# A nanobody against a Spirosoma SH3 domain-containing protein

Target, an SH3 domain-containing protein from Spirosoma (possibly a single domain of it): MTDINLHDAEITGIEHDEASQELILKATHPSGEKYQIVFLTVEWWELCSFGVQNVLFSIAPFDKHSLTKGIIVDQDIPDQYAKMVSEGDYVFFIIKASIGLEGWVLAAEMRIDPV

Starting nanobody: EVQLVESGGGLVQAGDSLRLSCTASGRTYSVFGMAWFRQAPGKEREFVSVIESYSGRTDYADSVRGRFSISADSAKNTVYLQMNSLKPEDTAVYYCAVNLVFSVDLSYRAGEYDHWGQGTQVTVSS

Predicted complex (target, then binder):
């Protein structure tokens, strides 16, 4: 499974909609077009380094077909969340930064919406 | 938004091969999966094949497994359906569709697809 390459998107906001169980990253494409990265049925996340400038390198998804013991160790994935991925329909999304915002999101799905 | 253009349909004889193409344009960075569906006269639209954009995972309807092959050229935003050993029962309008949701499971139902092409007619004579 390859990383989701979002062409150096700039992240300008983070929103959690608890009623809908969504975590939303407000994004701008290098062309200036605005969009949202939406994580659906979000269970947990750990995000850090959100600052004045946040530029994505990629998003790396790990699901039951791709999560390995080596990845769990390398990414320091908590055992309870690794189990949710291996036994269920959750995906562990690693947010890889060029600048700023990085971390991970545990959610069932990811969608990219226009604004 | 995403726009889809199918091509490659036509009239062929049983046993022939045909290759369909579907090219996506517009907001293609939001596309996580592409599929082919088909609809014969008087029947409901049915699943044919799917490819998930980032994992490369594929699956096929039982009626076409071993005869049809789905592949993608991400540089061209294009998905192909290679149809070999065609039978008269393969006669249908073939539709390309895109899924804007990344998830664990492949999507087999038409209702899970957000954008559709206009369709291309495939007719297989005996």
């Amino acid at each position: 499974m390859t990383d989701i390459n979002l062409h150096d998107a700039e992240i300008t906001g983070i929103e959690h909609d608890e009623a809908s169980q969504e975590l939303i990253l407000k994004a701008t494409h290098p062309s200036g077009e605005k969009y949202q990265i939406v994580f659906l049925t979000v269970e947990w996340w750990e995000l850090c380094s959100f600052g004045v400038q946040n530029v994505l390198f990629s998003i790396a998804p790990f699901d039951k077909h791709s999560l390995t013991k080596g990845i769990i160790v390398d990414q320091d994935i908590p055992d309870q969340y690794a189990k949710m991925v291996s036994e269920g329909d959750y995906v562990f999304f690693i947010i890889k930064a060029s600048i700023g915002l990085e971390g991970w999101v545990l959610a069932a799905e990811m969608r990219i919406d226009p604004v | 938004e995403v726009q889809l253009v199918e091509s490659g349909g036509g009239l062929v004889q049983a046993g022939d091969s045909l290759r369909l193409s579907c090219t996506a344009s517009g907001r293609t960075y939001s596309v996580f999966g592409m599929a082919w569906f088909r609809q014969a006269p008087g029947k409901e639209r049915e699943f044919v094949s799917v490819i998930e954009s980032y994992s490369g995972r594929t699956d096929y309807a039982d009626s076409v497994r071993g005869r049809f092959s789905i592949s993608a050229d991400s540089a061209k935003n294009t998905v192909y359906l290679q149809m070999n050993s065609l039978k008269p029962e393969d006669t249908a309008v073939y539709y390309c569709a895109v899924n804007l949701v990344f998830s664990v499971d492949l999507s087999y139902r038409a209702g899970e697809y957000d954008h559709w092409g206009q369709g291309t007619q495939v007719t297989v004579s005996s």

The site comprised the target's N-terminal loop, Met1 to Leu6, its C-terminal strand, Ala108 to Pro114, and neighbouring strands and loops. It mixed hydrophobic side chains with acidic ones such as Glu33, Asp89 and Glu109. Numbering is sequential along each chain and follows no antibody scheme, and all substitutions were in the binder. Every structure and binding effect here was computed; none was measured.

## Across the three binding loops

The first mutant had tyrosine in place of Ser30, asparagine in place of Arg57 and asparagine in place of Phe102, and was predicted to bind far less avidly. In the starting design, Ser30 touched target Ile112, Arg57 hydrogen-bonded to target His65, and Phe102 sat among the target's Met1, Pro61, Val91, Phe93 and Met110. The mutant could not be placed reliably. A small polar residue in that hydrophobic pocket was a plausible cause, though not an isolated one.

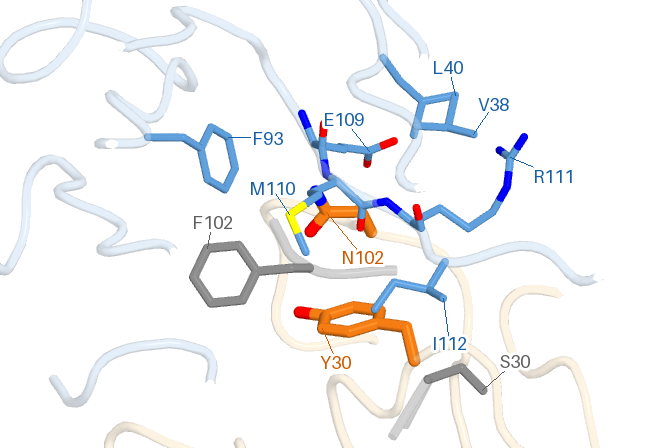
Asparagine in place of Phe102 and tyrosine in place of Ser30, overlaid on the starting pose, with old side chains gray, new ones orange, and target residues including Phe93, Met110 and Ile112 blue. These views use one predicted model apiece and draw its polar contacts as dashes; the discussion ignores those that don't recur across predictions.

Serine in place of Tyr29, asparagine in place of Tyr54 and tyrosine in place of Arg57 were next compared with the parent, meaning the best design so far. Predicted binding was far worse. Tyr29 had rested against target His29, Tyr35 and Ile112 and hydrogen-bonded to Glu33, while Tyr54 lay along target Thr2 to Ile4. With no dependable model of the complex, the loss could not be apportioned.

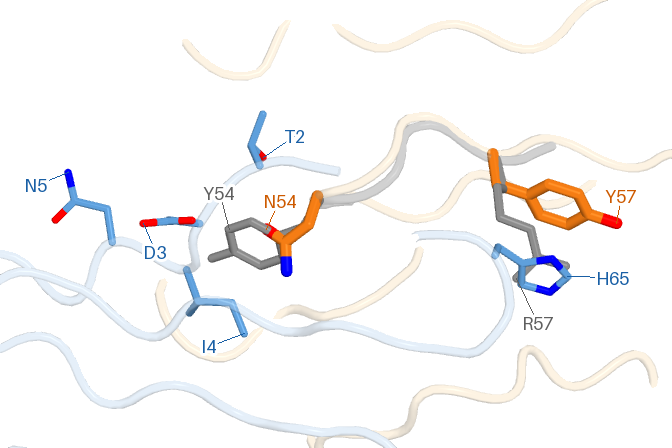
Asparagine in place of Tyr54 and tyrosine in place of Arg57, overlaid on the parent's pose beside target Thr2 to Asn5 and His65.

## CDR3 and the acidic surface

The computed effect on affinity of leucine in place of Val101 and arginine in place of Ser103 was beneficial. Leu101 stayed against target Glu109, though without valine's contact with Arg111. Arg103 added a salt bridge to Glu109, which serine had only leaned on, and this charge pairing probably helped. The mutant became the parent.

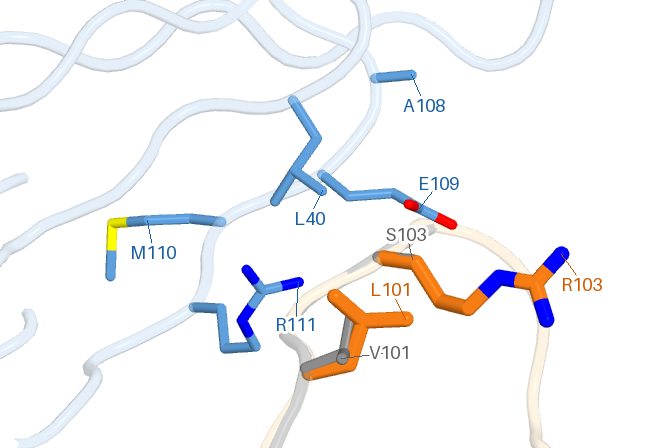
Leucine in place of Val101 and arginine in place of Ser103, with target Leu40 and Ala108 to Arg111.

With glutamine in place of Leu100 and arginine in place of Asp105, affinity was expected to rise, and both were carried forward. Position 100 only grazed the target before and after. Asp105 had been close to target Asp89, whereas Arg105 found no lasting partner, so the gain may have come from relieving repulsion. It came despite the loss of Arg57's hydrogen bond to target His65.

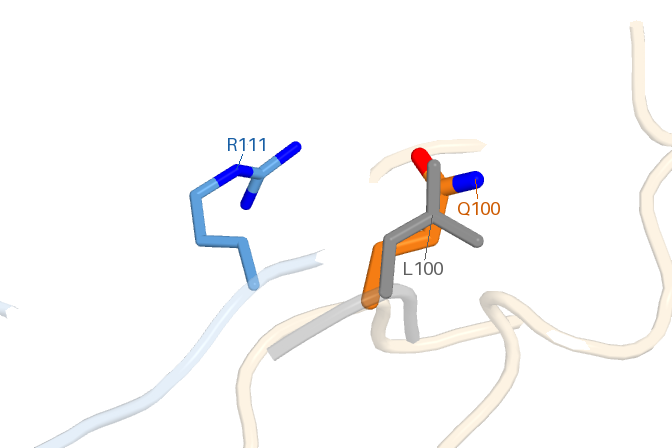
Glutamine in place of Leu100, near target Arg111.

## The target's two termini and the Asp89 loop

With arginine in place of Tyr54 and asparagine in place of Leu101, the binder was predicted to bind far less avidly. In the parent, Tyr54 covered target Asp3 and Ile4, and Leu101 now reached both target Glu109 and Arg111. Losing that packing may have mattered, but no trustworthy complex emerged to show it.

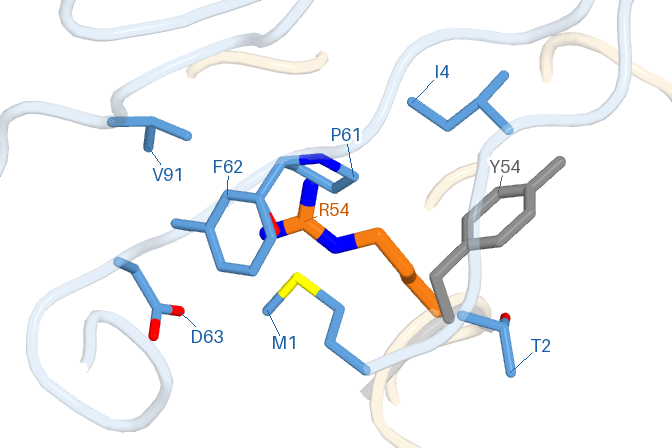
Arginine in place of Tyr54, overlaid on the parent's pose near target Met1, Thr2, Ile4 and Asp63.

A mutant with tyrosine in place of both Leu101 and Val104 was judged far worse in modelled binding. Both rings kept the earlier contacts and added hydrogen bonds, Tyr101 to target Arg111 and Tyr104 to target Asp89, and Tyr101 also reached target Leu40. Between them, however, Phe102 lost its packing against target Met110. Bulky neighbours may have disturbed its seating.

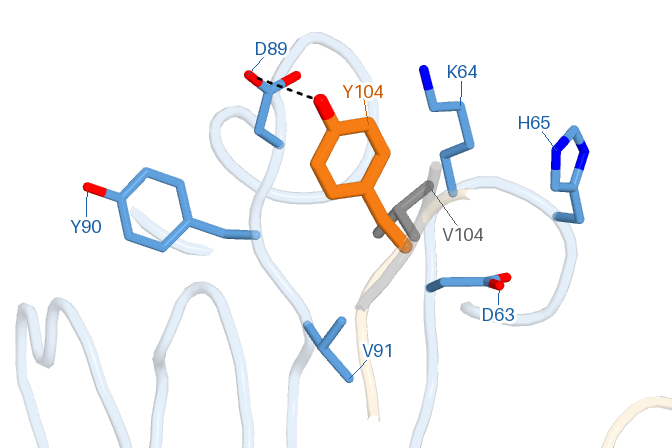
Tyrosine in place of Val104, with target Asp63 to His65 and Asp89 to Val91.

Essentially no effect on affinity was expected from asparagine in place of Tyr54 and valine in place of Leu101, and the parent was retained. Asn54 preserved the main-chain bonding to target Thr2 and exchanged ring packing for hydrogen bonds to the backbone of Thr2 and Asp3, apparently an even trade. Val101 touched the same residues as leucine.

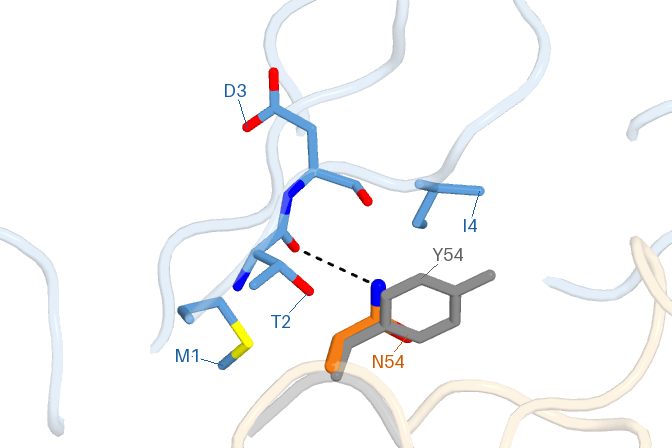
Asparagine in place of Tyr54, beside target Met1 to Ile4.

When the binder carried asparagine in place of Tyr54, valine in place of Leu101 and proline in place of Val104, its predicted affinity rose. The first two had been neutral together, which pointed to the proline. Pro104 kept valine's contact with target Asp89 and added Val91, and its ring may have stiffened the loop. Asn54 also gained a further hydrogen bond to target Thr2. All three substitutions passed into the parent.

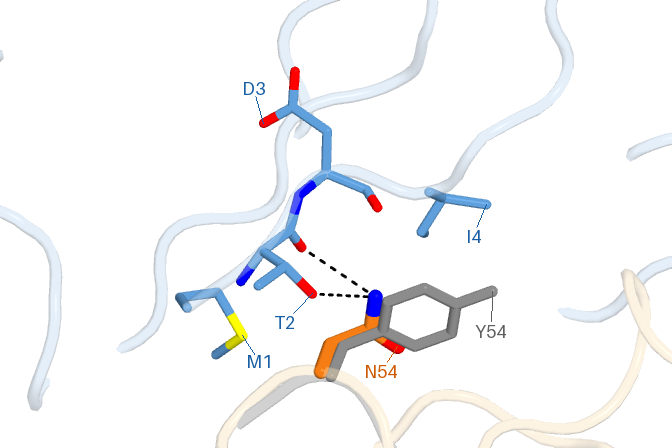
Asparagine in place of Tyr54 in this mutant, with target Met1, Thr2, Asp3 and Ile4.

## The Ile112 patch and the Phe93 pocket

With leucine in place of Tyr29 and glycine in place of Ser30, the binder was expected to hold the target far less avidly. Leu29 still met target Tyr35 and Ile112, but Gly30 scarcely reached Ile112, where serine had rested. In CDR2, Asn54 lost a hydrogen bond to target Thr2, and Ser55 left target Met1. A less bulky, more flexible CDR1 may have loosened the wider fit.

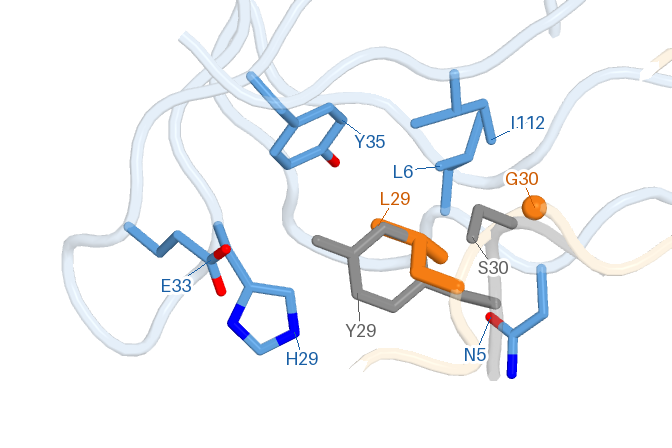
Leucine in place of Tyr29 and glycine in place of Ser30, with target His29, Glu33, Tyr35 and Ile112.

Leucine in place of Phe102 and glycine in place of Pro104 gave far worse computed binding than the parent. Leu102 kept the backbone hydrogen bond to target Met110 but packed against only Pro61 and Phe93, giving up Met1, Ile4, Val91 and Met110. Gly104 merely brushed the surface, and Asn54 lost some hydrogen bonding. An underfilled pocket and a floppier loop were both likely contributors.

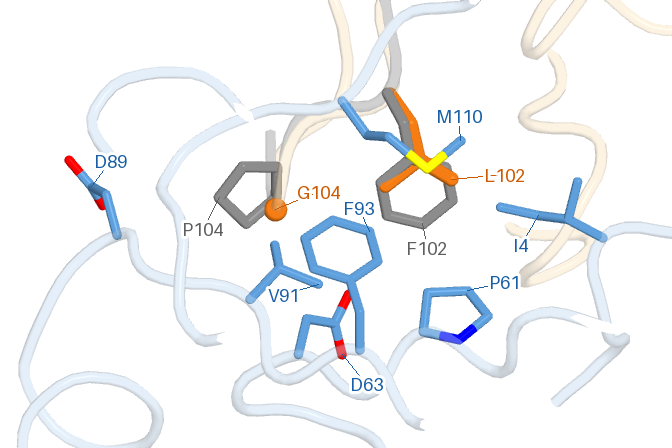
Leucine in place of Phe102 and glycine in place of Pro104, with target Pro61, Asp89, Val91, Phe93 and Met110.

The predicted effect of serine in place of Phe32 and glutamate in place of Arg103 was strongly detrimental. Phe32 had covered target Ile4, Met110 and Ile112, and Arg103 had paired with target Glu109. The mutant's placement was uncertain, but either stripping that hydrophobic cover or setting acid beside acid could have been responsible.

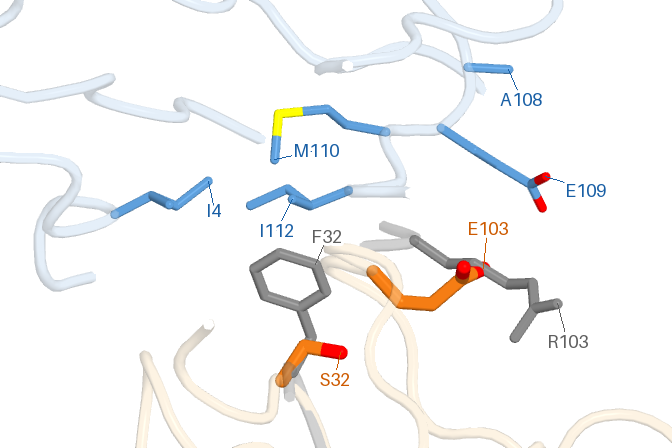
Serine in place of Phe32 and glutamate in place of Arg103, overlaid on the parent's pose near target Ile4, Glu109, Met110 and Ile112.

Given serine in place of Gln100 and tyrosine in place of Phe102, affinity was expected to fall steeply. Position 100 remained marginal. Tyr102 kept most of the pocket contacts but lost target Met1, and Asn54 lost hydrogen bonds to target Thr2, including the main-chain pairing. The added hydroxyl may have displaced the target's N-terminus.

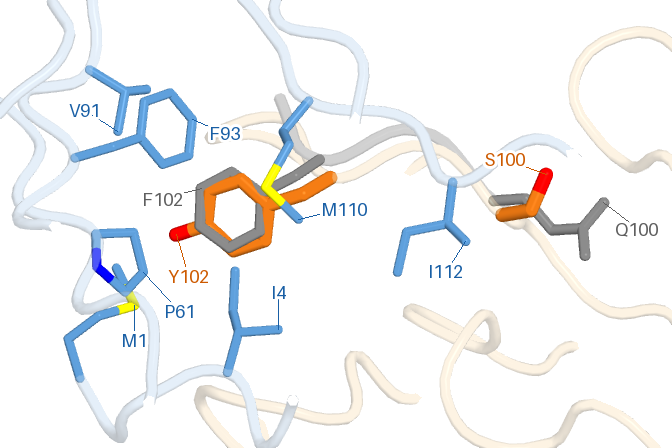
Tyrosine in place of Phe102 and serine in place of Gln100, with target Met1, Ile4, Phe93 and Met110.

With methionine in place of Phe32 and histidine in place of Arg57, the binder was modelled as binding far less avidly. Met32 held target Ile4 and Ile112 but missed Met110. The shorter His57 kept neither arginine's salt bridge to target Asp63 nor its hydrogen bond to His65, both present in this parent. Phe102 also lost packing against target Met110, and Pro104 against target Asp89, while Asn54 traded a hydrogen bond for packing. Either substitution could have started this rearrangement.

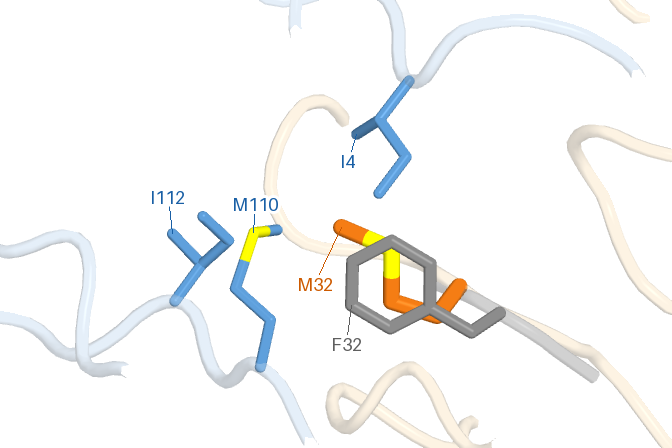
Methionine in place of Phe32, with target Ile4, Met110 and Ile112.

Leucine in place of Val101 with methionine in place of Phe102 was judged far worse in predicted binding. Met102 retained the backbone bond to target Met110 but no longer touched Met1, Val91 or Phe93, and Asn54 again shed hydrogen bonds. Leu101 kept valine's contacts and had been tolerated earlier, so the missing aromatic ring was the likelier cause.

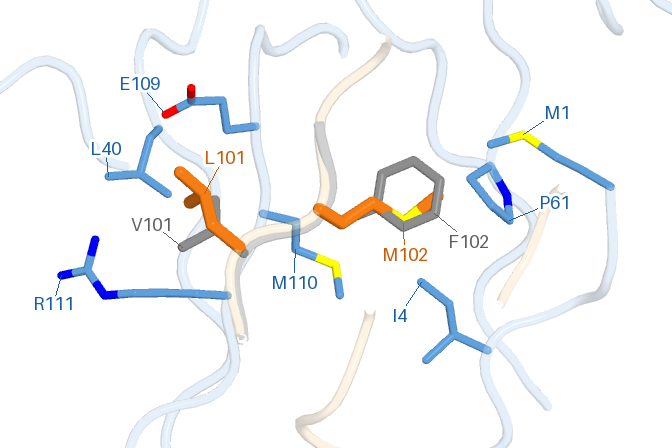
Methionine in place of Phe102 and leucine in place of Val101, with target Ile4, Pro61 and Glu109 to Arg111.

## CDR2 and the N-terminal loop

The computed effect of serine in place of Asn54 and aspartate in place of Ser55 was strongly detrimental. Of asparagine's network with target Thr2 and Asp3, Ser54 kept only the bond from its own backbone to Thr2. Asp55 hardly met target Met1, against which Ser55 had packed. Serine was perhaps too short at 54, and a new carboxylate may have suited this acidic site poorly.

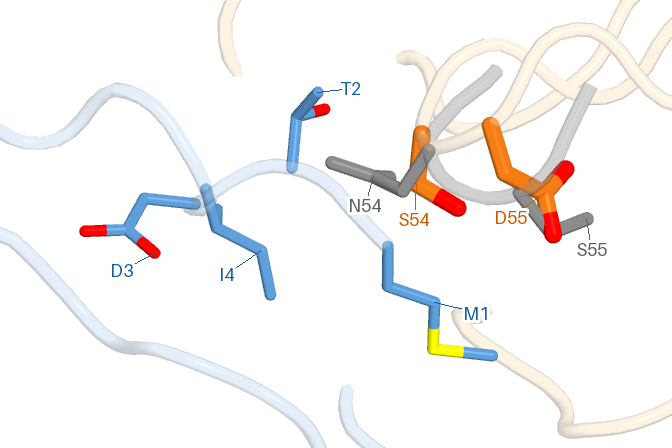
Serine in place of Asn54 and aspartate in place of Ser55, with target Met1 to Ile4.

## The whole interface

The best design carried Asn54, Gln100, Arg103, Pro104 and Arg105, with position 101 back at valine. Its interface was modelled with confidence, and it was predicted to bind far better than the starting nanobody.

Its sequence: EVQLVESGGGLVQAGDSLRLSCTASGRTYSVFGMAWFRQAPGKEREFVSVIESNSGRTDYADSVRGRFSISADSAKNTVYLQMNSLKPEDTAVYYCAVNQVFRPRLSYRAGEYDHWGQGTQVTVSS

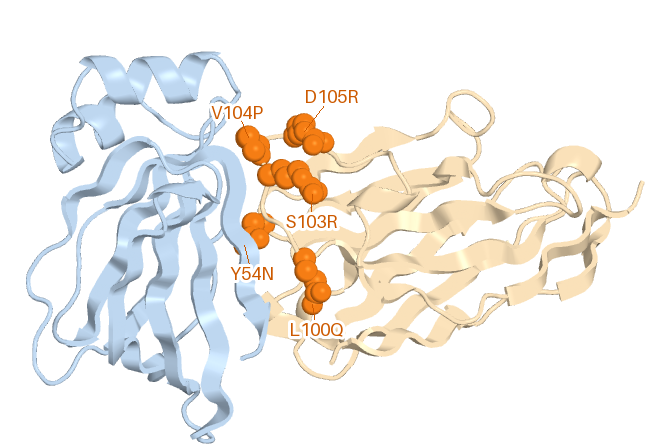
The final complex, with the target pale blue, the binder pale orange and side chains that differ from the start as orange spheres.

The predictions favored an aromatic core: Phe102 in the pocket lined by target Pro61, Val91, Phe93 and Met110, with Phe32, Tyr29 and Ser30 around target Ile112. Every mutant that replaced one of these fared far worse, although each carried more than one substitution.

Around that core, they favored arginine at 103 facing target Glu109, proline at 104 against target Val91, valine or leucine at 101, and asparagine or tyrosine at 54 along the target's N-terminus, with Ser55 and Arg57 retained. They argued against acidic residues at 55, 103 and 105, glycine at 30 or 104, paired tyrosines at 101 and 104, and even conservative replacements of Phe102.